# Side-chain swaps in a minibinder for FlgN

The target was flagellar protein FlgN from Agromyces atrinae: MAIMMTDDGGGLAAQLDLLPRRQAALDERVIPAIARLLDDVRTQGTALIPGVHGSWWHSPSRVEYAGGLVELRARVLELEERLSAAHRDAITERAAIEREIEAIAAWSAARVSS

The starting design was an 80-residue minibinder: MSLDSYEKKIKDLASEYVFLKLVRSFFHKMFGHPGDKEELEIKWRRLRRFLERNRDRDPDDDDEDERVRRRRRRRRRRRR

Structure prediction before any mutation:
């Protein structure tokens, strides 16, 4: 009897304090930071890869340069993919926290109404 | 996933993006200020080596790579 009351009060009180703070951090810092970076990569990504200019550059180094540009483009695309995954993960976690807060509220309301 | 893990991931990804922007900026300066064909090849070798060095880098072991610089490079101008 006493063990249940003590554990419930401590554990639930900690969750009611921690969950909203974590949700706010995701909403106010994490998700916006990822979104800004992802948007910048998407709008500026093709500009990171300069074209090969100048028919005047006729040497074997031009072939290696073109290969370097392909590699740079691949790294930009990989970066975008990693950012997109982090963005989805943060949004999914934020939604899961919201559901948990709602579940705790519903449980609390059910106890009071009985 | 903890908030610290998200912030570390954002920091790591932002650092890589800044690095790629520096690579582009360096490359843009090479071609935005046209030099002769030989100078262009030198700048390309720098860019390629820069990309290769960064590709092989493991985020967890960068402290060991700093020890490699402990020795002077004799190859720079010891000739007969």
């Amino acid at each position: 009897m006493a063990i249940m009351m003590t554990d419930d009060g401590g554990g639930l009180a900690a969750q009611l304090d921690l969950l909203p703070r974590r949700q706010a951090a995701l909403d106010e810092r994490v998700i916006p930071a990822i979104a800004r970076l992802l948007d910048d990569v998407r709008t500026q990504g093709t500009a990171l890869i300069p074209g090969v200019h100048g028919s005047w550059w006729h040497s074997p180094s031009r072939v290696e340069y073109a290969g370097g540009l392909v590699e740079l483009r691949a790294r930009v695309l990989e970066l975008e993919e990693r950012l997109s995954a982090a963005h989805r993960d943060a949004i999914t976690e934020r939604a899961a926290i919201e559901r948990e807060i709602e579940a705790i509220a519903a449980w609390s309301a059910a106890r009071v109404s009985s | 996933m903890s908030l610290d893990s998200y912030e570390k991931k954002i920091k790591d990804l932002a650092s890589e993006y800044v690095f790629l922007k520096l690579v582009r900026s360096f490359f843009h300066k090479m071609f935005g200020h046209p030099g002769d064909k030989e100078e262009l090849e030198i700048k390309w070798r720098r860019l390629r080596r820069f990309l290769e060095r960064n590709r092989d880098r493991d985020p967890d072991d960068d402290d060991e790579d700093e020890r490699v610089r402990r020795r002077r490079r004799r190859r720079r101008r010891r000739r007969r």

The site spanned two helical stretches of the target, rich in leucine and valine and edged with charges, plus the connecting loop bearing W56 and W57. The binder's first helix ran along the target's helices, while its second reached that loop and the area around Y65. Every structure and binding outcome here was computed, not measured. Each variant was built on the incumbent, the leading design at the time, and compared with it.

## L to I at position 3

Near the start of the binder's first helix, L3 rested against the target's R22, A25 and L26. Swapping it for isoleucine was predicted to improve binding. I3 kept those partners and added the target's V30, so branching closer to the backbone probably suited this greasy patch. The variant became the incumbent.

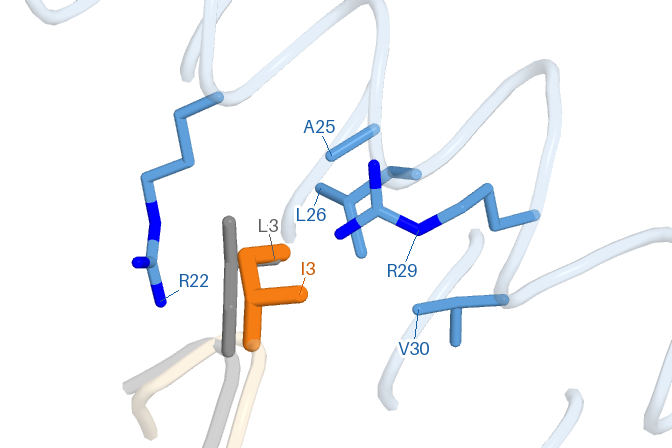
L to I at position 3 beside the target's R22, A25, L26 and V30, with the old side chain gray, the new one orange and target residues blue. Only one of the repeated predictions is pictured each time, with dashes for its possible hydrogen bonds; only those that persist from model to model count as bonds in the text.

## M to L at position 30

The binder's M30, late in the first helix, had no lasting contact with the target. With leucine there, computed binding held level. L30 found no partner either, and the incumbent stayed.

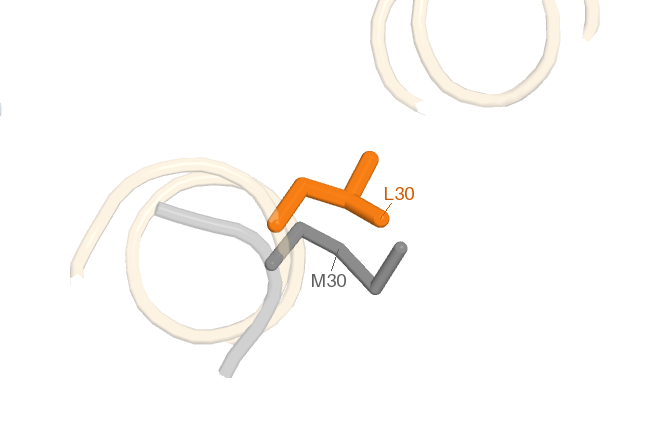
M to L at position 30, with no target residue near enough to draw.

## R to I at position 24, K to R at position 37

The binder's R24 hydrogen-bonded to the backbone of the target's A47 and touched L48, while K37, in the second helix, leaned on the target's W56. The double swap performed about like the incumbent in silico and was set aside. I24 met the target's L48, I49 and L72, and R37 shifted to its P60. New nonpolar contact may have merely offset the lost hydrogen bond.

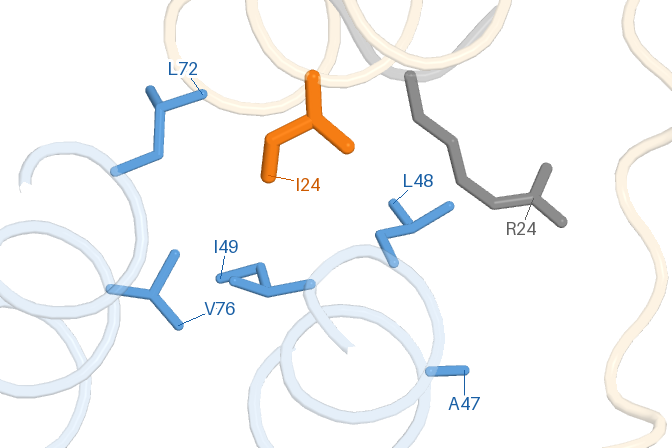
R to I at position 24 near the target's A47, L48, I49 and L72.

## K to P at position 37

This variant put proline in place of the binder's K37, the neighbor of the target's W56. Computed binding scarcely moved, so lysine stayed. P37 only grazed the target's W56 and W57, suggesting that the lysine's contact contributed little.

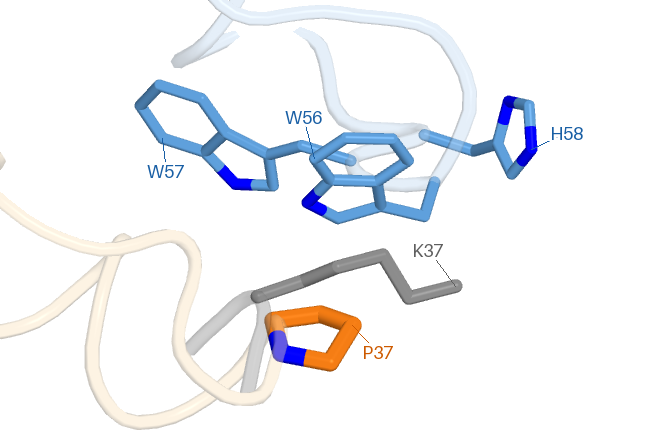
K to P at position 37 beside the target's W56, W57 and H58.

## L to A at position 40

L40, in the binder's second helix, lay against the target's W56 and W57. Trimming it to alanine made no appreciable difference in silico and was not kept. A40 still reached both rings, so a small side chain apparently sufficed.

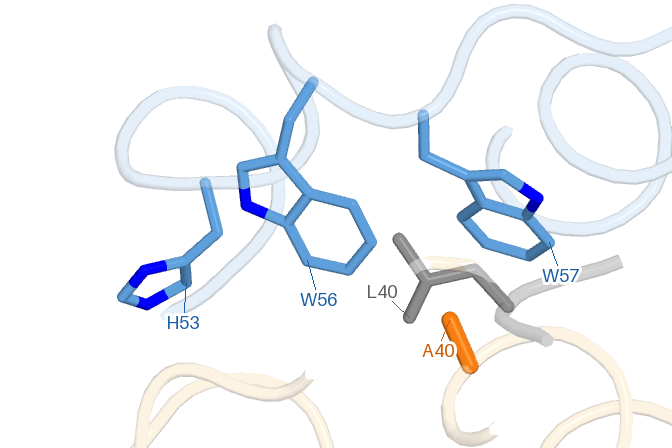
L to A at position 40 next to the target's H53, W56 and W57.

## F to Q at position 27

The binder's F27 sat among the target's P50, Y65 and L69. Glutamine was predicted to bind about equally well, leaving the incumbent in place. Q27 lost L69 but retained the other partners and hydrogen-bonded to Y65, whose hydroxyl makes it a reasonable neighbor for a polar group. That bond may have compensated for the missing ring.

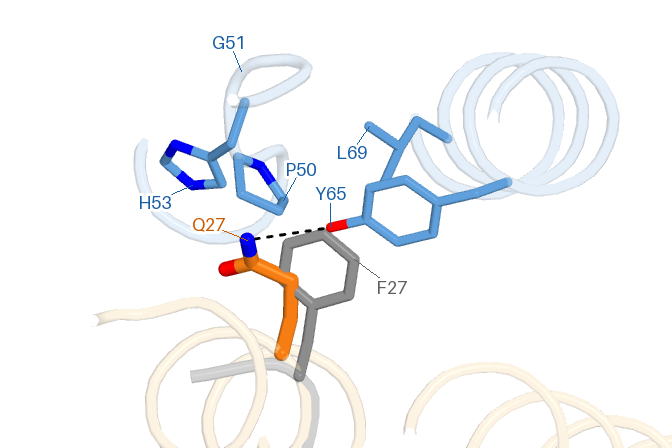
F to Q at position 27 among the target's P50, Y65 and L69.

## E to Q at position 16, F to H at position 19

Midway along the binder's first helix, E16 formed salt bridges with the target's R75 and R82 and touched L79, while F19 only brushed R75. Together the swaps left computed binding essentially unchanged and were dropped. Q16 made just glancing contact with the target's L79 and R82, and H19 remained marginal. The salt bridges seemed dispensable, perhaps because water competes well for exposed charges.

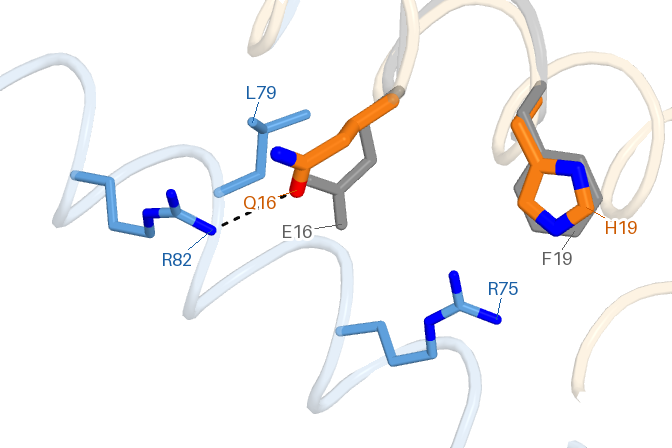
E to Q at position 16 and F to H at position 19, facing the target's R75, L79 and R82.

## Y to I at position 6

The binder's Y6 touched the target's L26, V30 and A90, and hydrogen-bonded to E93 and the backbone of D89 and A90. Isoleucine was predicted to impair binding, and tyrosine stayed. I6 reached only A90, and the binder's I3 and I10 both lost the target's V30. A shorter side chain without a hydroxyl probably could not tie the two target helices together as tyrosine had.

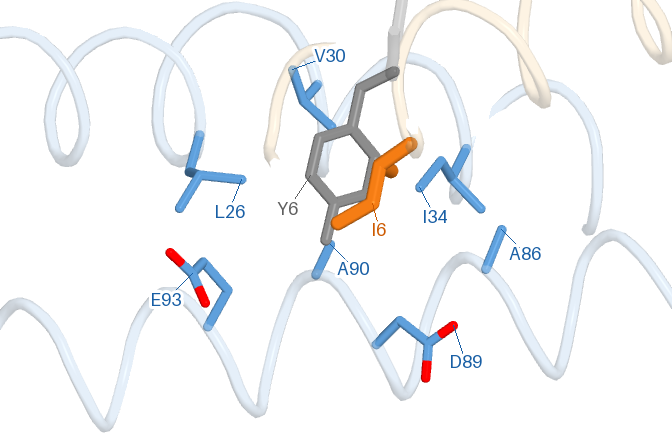
Y to I at position 6 amid the target's L26, V30, D89, A90 and E93.

## E to D at position 7, L to I at position 20

The binder's E7 formed a salt bridge with the target's R29, and L20 nestled against the target's R75 and V76. This pair tied with the incumbent in silico and went no further. D7 preserved the bridge, while I20 kept leucine's partners and added the target's L79. Both swaps conserved the original chemistry, which likely explained the tie.

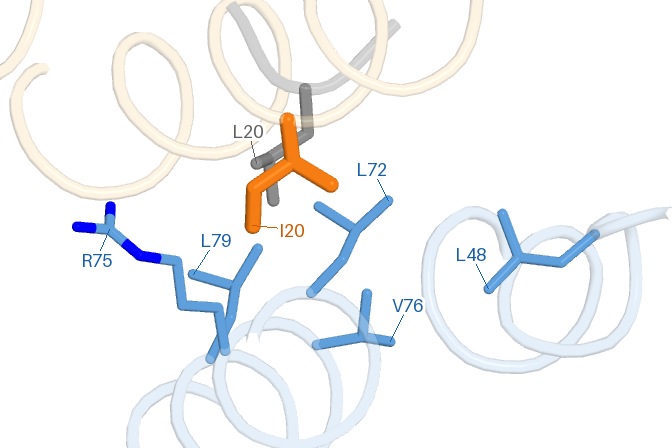
L to I at position 20 beside the target's R75, V76 and L79.

## R to I at position 24, alone

Here isoleucine replaced the binder's R24, partner of the target's A47 backbone and L48, with no accompanying swap. Computed binding stayed flat, and arginine remained. I24 touched the target's L48 and I49 but could not supply the hydrogen bond, and the binder's Y17 slipped off the target's L37 and L48. Gains and losses plausibly cancelled.

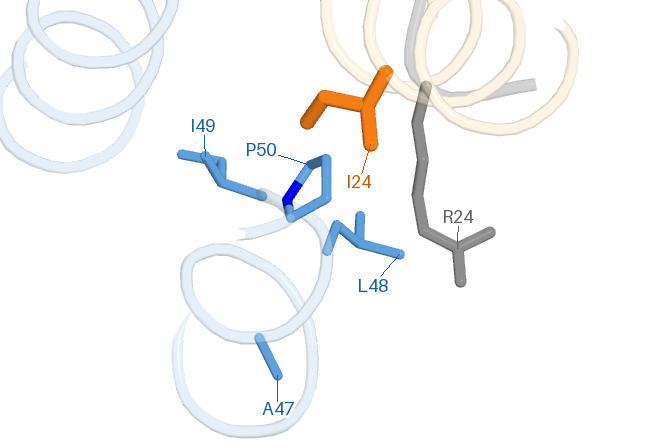
R to I at position 24 near the target's A47, L48, I49 and P50.

## L to W at position 20, G to K at position 35

The binder's L20 contacted the target's R75 and V76, whereas G35, in the loop between the binder's helices, had no regular partner. The variant underperformed in silico and was discarded. W20 touched the target's L72 and R75 but missed V76, the binder's E16 lost its bridge to R75, and K35 stayed out of contact. Tryptophan may have been too bulky, although losing a flexible loop glycine could also have been responsible.

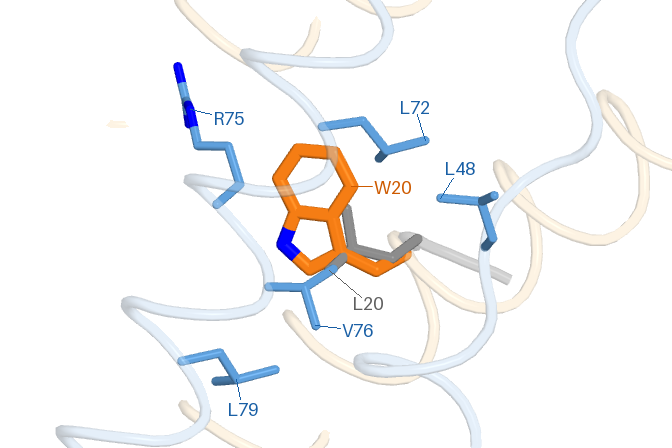
L to W at position 20 by the target's L72, R75 and V76.

## Y to W at position 17

At the center of the interface, the binder's Y17 touched the target's L37, D40, V41, L48 and L79 and hydrogen-bonded to D40. Computed binding went up with tryptophan, making this the new incumbent.

W17 gave up L48 but gained the target's Q44 and V76, and still hydrogen-bonded to D40. The larger ring likely filled the space between the target's helices better while retaining a hydrogen-bond donor. Nearby, the binder's K21 formed a salt bridge with D40, and its R24 bonded to the target's Q44 backbone.

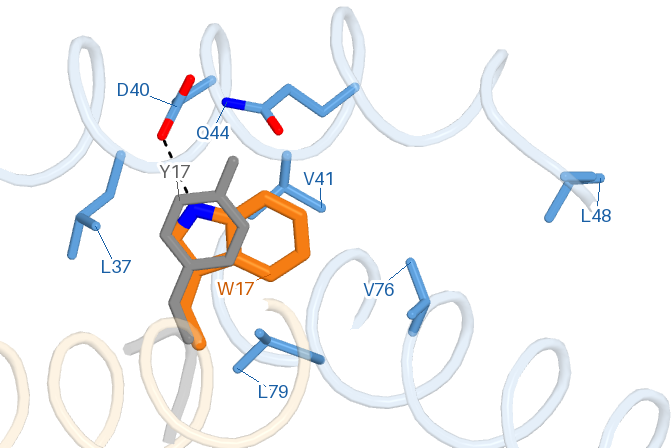
Y to W at position 17 among the target's L37, D40, V41, Q44, V76 and L79.

## A to R at position 14

The binder's A14 sat against the target's L37. Arginine was predicted neither to help nor to hurt binding, and was not adopted. R14 touched the same leucine without forming a salt bridge, so its extra length and charge apparently had little to engage.

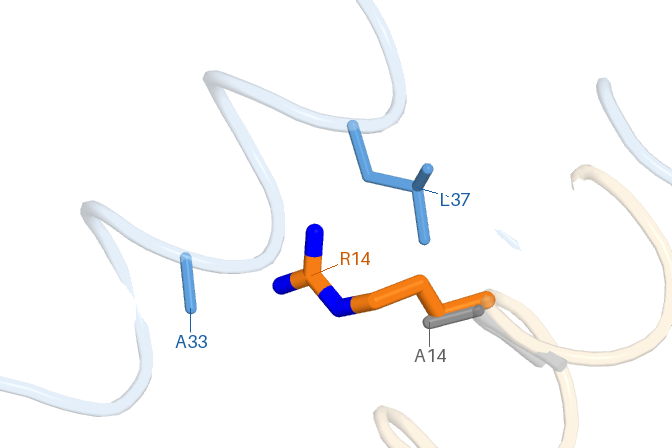
A to R at position 14 beside the target's A33 and L37.

## R to I at position 24, with W17 in place

In the current incumbent, the binder's R24 hydrogen-bonded to both the side chain and backbone of the target's Q44. Isoleucine again gave no real change in silico and was passed over. I24 turned to the target's L48 and I49, suggesting that polar and nonpolar contacts were roughly interchangeable here.

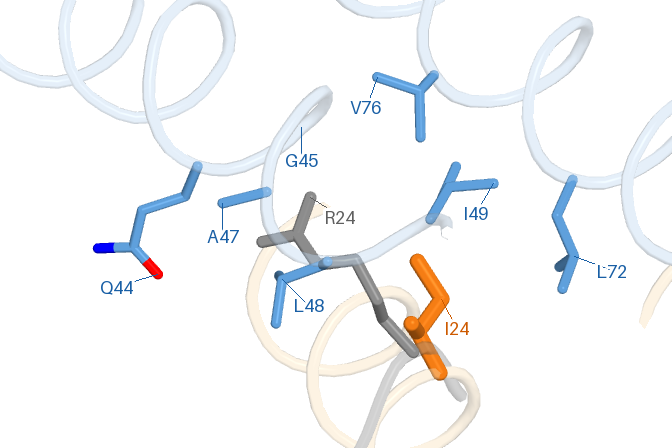
R to I at position 24 near the target's Q44, L48 and I49.

## H to L at position 28, F to L at position 31

Toward the end of the binder's first helix, H28 skimmed the target's A47 and F31 skimmed its H53. With leucine at both positions, the variant outperformed the incumbent in silico and replaced it.

L28 settled against the target's P50 and L31 against its Y65. The binder's M30 and W44 also gained the target's W57, and the backbone of the binder's F27 hydrogen-bonded to Y65. The leucines may have let this end of the helix sit closer to the target's loop, but neither was tested separately.

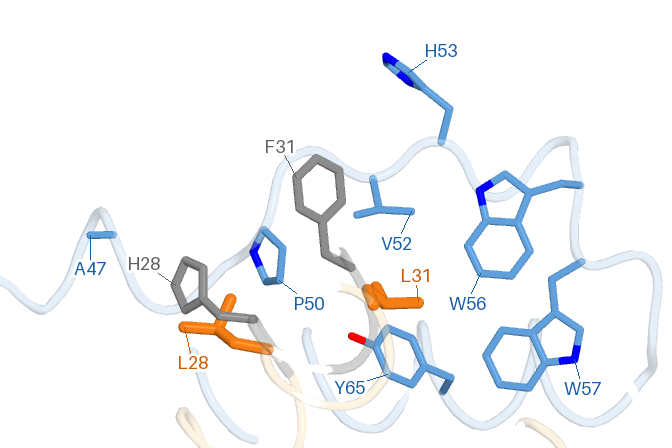
H to L at position 28 and F to L at position 31, near the target's A47, P50, H53 and Y65.

## I to L at position 10, R to M at position 24

The binder's I10 touched the target's V30, A33 and I34, while R24 now contacted only L48. This combination was predicted to improve binding and became the incumbent.

L10 kept the target's A33 and I34 but lost V30. M24 spanned the target's L48 and L72, and the binder's L28 and L31 gained the target's H53 and G54, respectively. Flexible methionine might fit between those target leucines especially well. However, isoleucine at 24 had also reached both in an earlier variant without benefit, and the swap at 10 could equally have mattered.

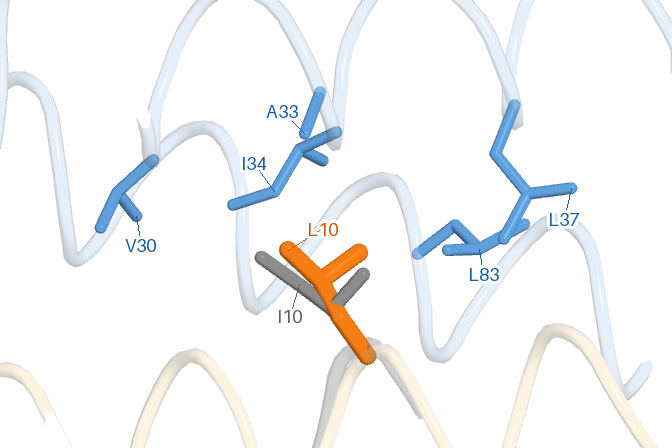
I to L at position 10 against the target's V30, A33 and I34.

## K to Y at position 9

The binder's K9 made only fleeting contact with the target's A86. Tyrosine left computed binding about where it was, so the incumbent stood. Y9 lay more fully against A86, but an alanine probably offered the ring too little surface to matter.

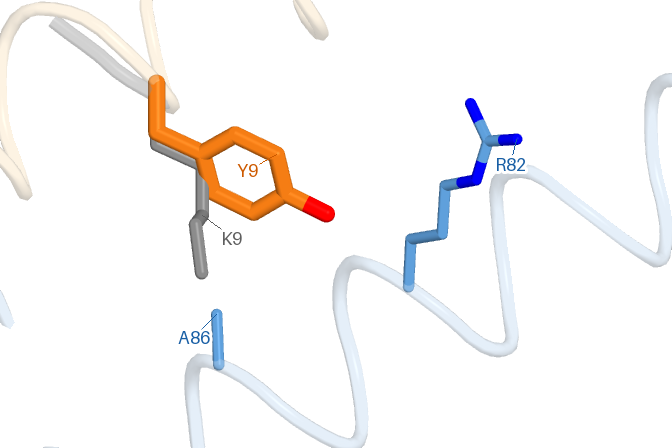
K to Y at position 9 next to the target's R82 and A86.

## M to L at position 30, with L28 and L31 in place

By now the binder's M30 touched the target's W57 and Y65. Leucine matched methionine in silico and was not carried forward. L30 kept both aromatic partners, suggesting that either medium-sized hydrophobic side chain would serve.

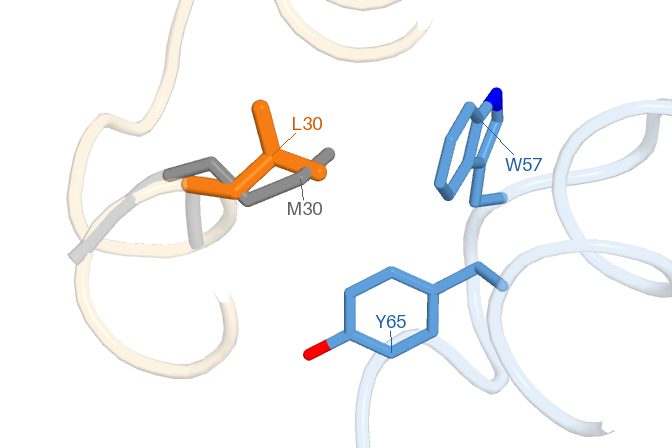
M to L at position 30 beside the target's W57 and Y65.

## L to Y at position 47

L47, in the binder's second helix, had no persistent contact with the target. Computed binding went down with tyrosine, and the swap was rejected. Y47 did not engage the target either, so the contacts offered no explanation. The ring may have disturbed the binder's own fold.

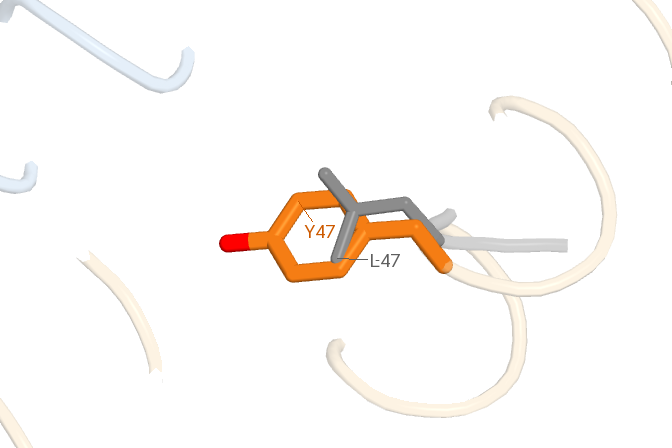
L to Y at position 47, with no target residue within drawing range.

## The resulting design

The best design overall had this sequence: MSIDSYEKKLKDLASEWVFLKLVMSFFLKMLGHPGDKEELEIKWRRLRRFLERNRDRDPDDDDEDERVRRRRRRRRRRRR

It carried I3, L10, W17, M24, L28 and L31. It outperformed the starting design by a wide margin in silico, and its interface was predicted with confidence.

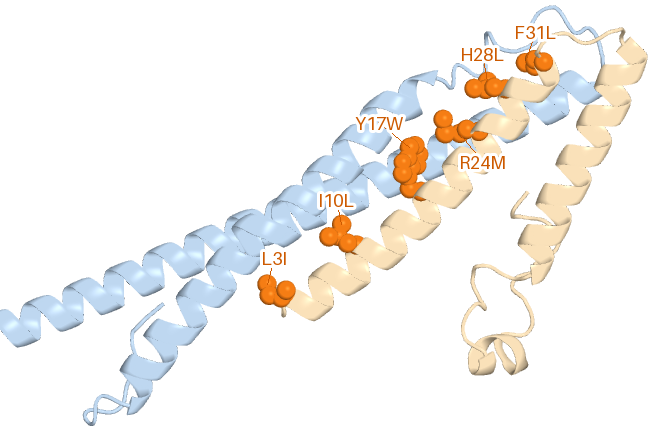
The whole final complex, with the target pale blue, the binder pale orange and side chains that differ from the start as orange spheres.

## What this target wants from a binder

The predictions favored a long, mostly hydrophobic helix face with aromatic anchors that also donate hydrogen bonds: tyrosine at binder position 6, reaching the target's D89, A90 and E93, and tryptophan at 17, between the target's L37, V41, V76 and L79 and bonded to D40. Isoleucine was preferred at 3, by the target's L26 and V30. Leucine at 10 with methionine at 24, and leucines at 28 and 31 against the target's loop, were each favored as pairs. The binder's L13, L20, V23 and W44 completed the modelled core, though only position 20 was varied.

The predictions were tolerant of the swaps tried at binder positions 7, 9, 14, 16, 19, 27, 30, 37 and 40, even when salt bridges disappeared. They argued against replacing Y6 with a shorter aliphatic residue, combining tryptophan at 20 with lysine at 35, or putting tyrosine at 47, even though that position lay outside the interface.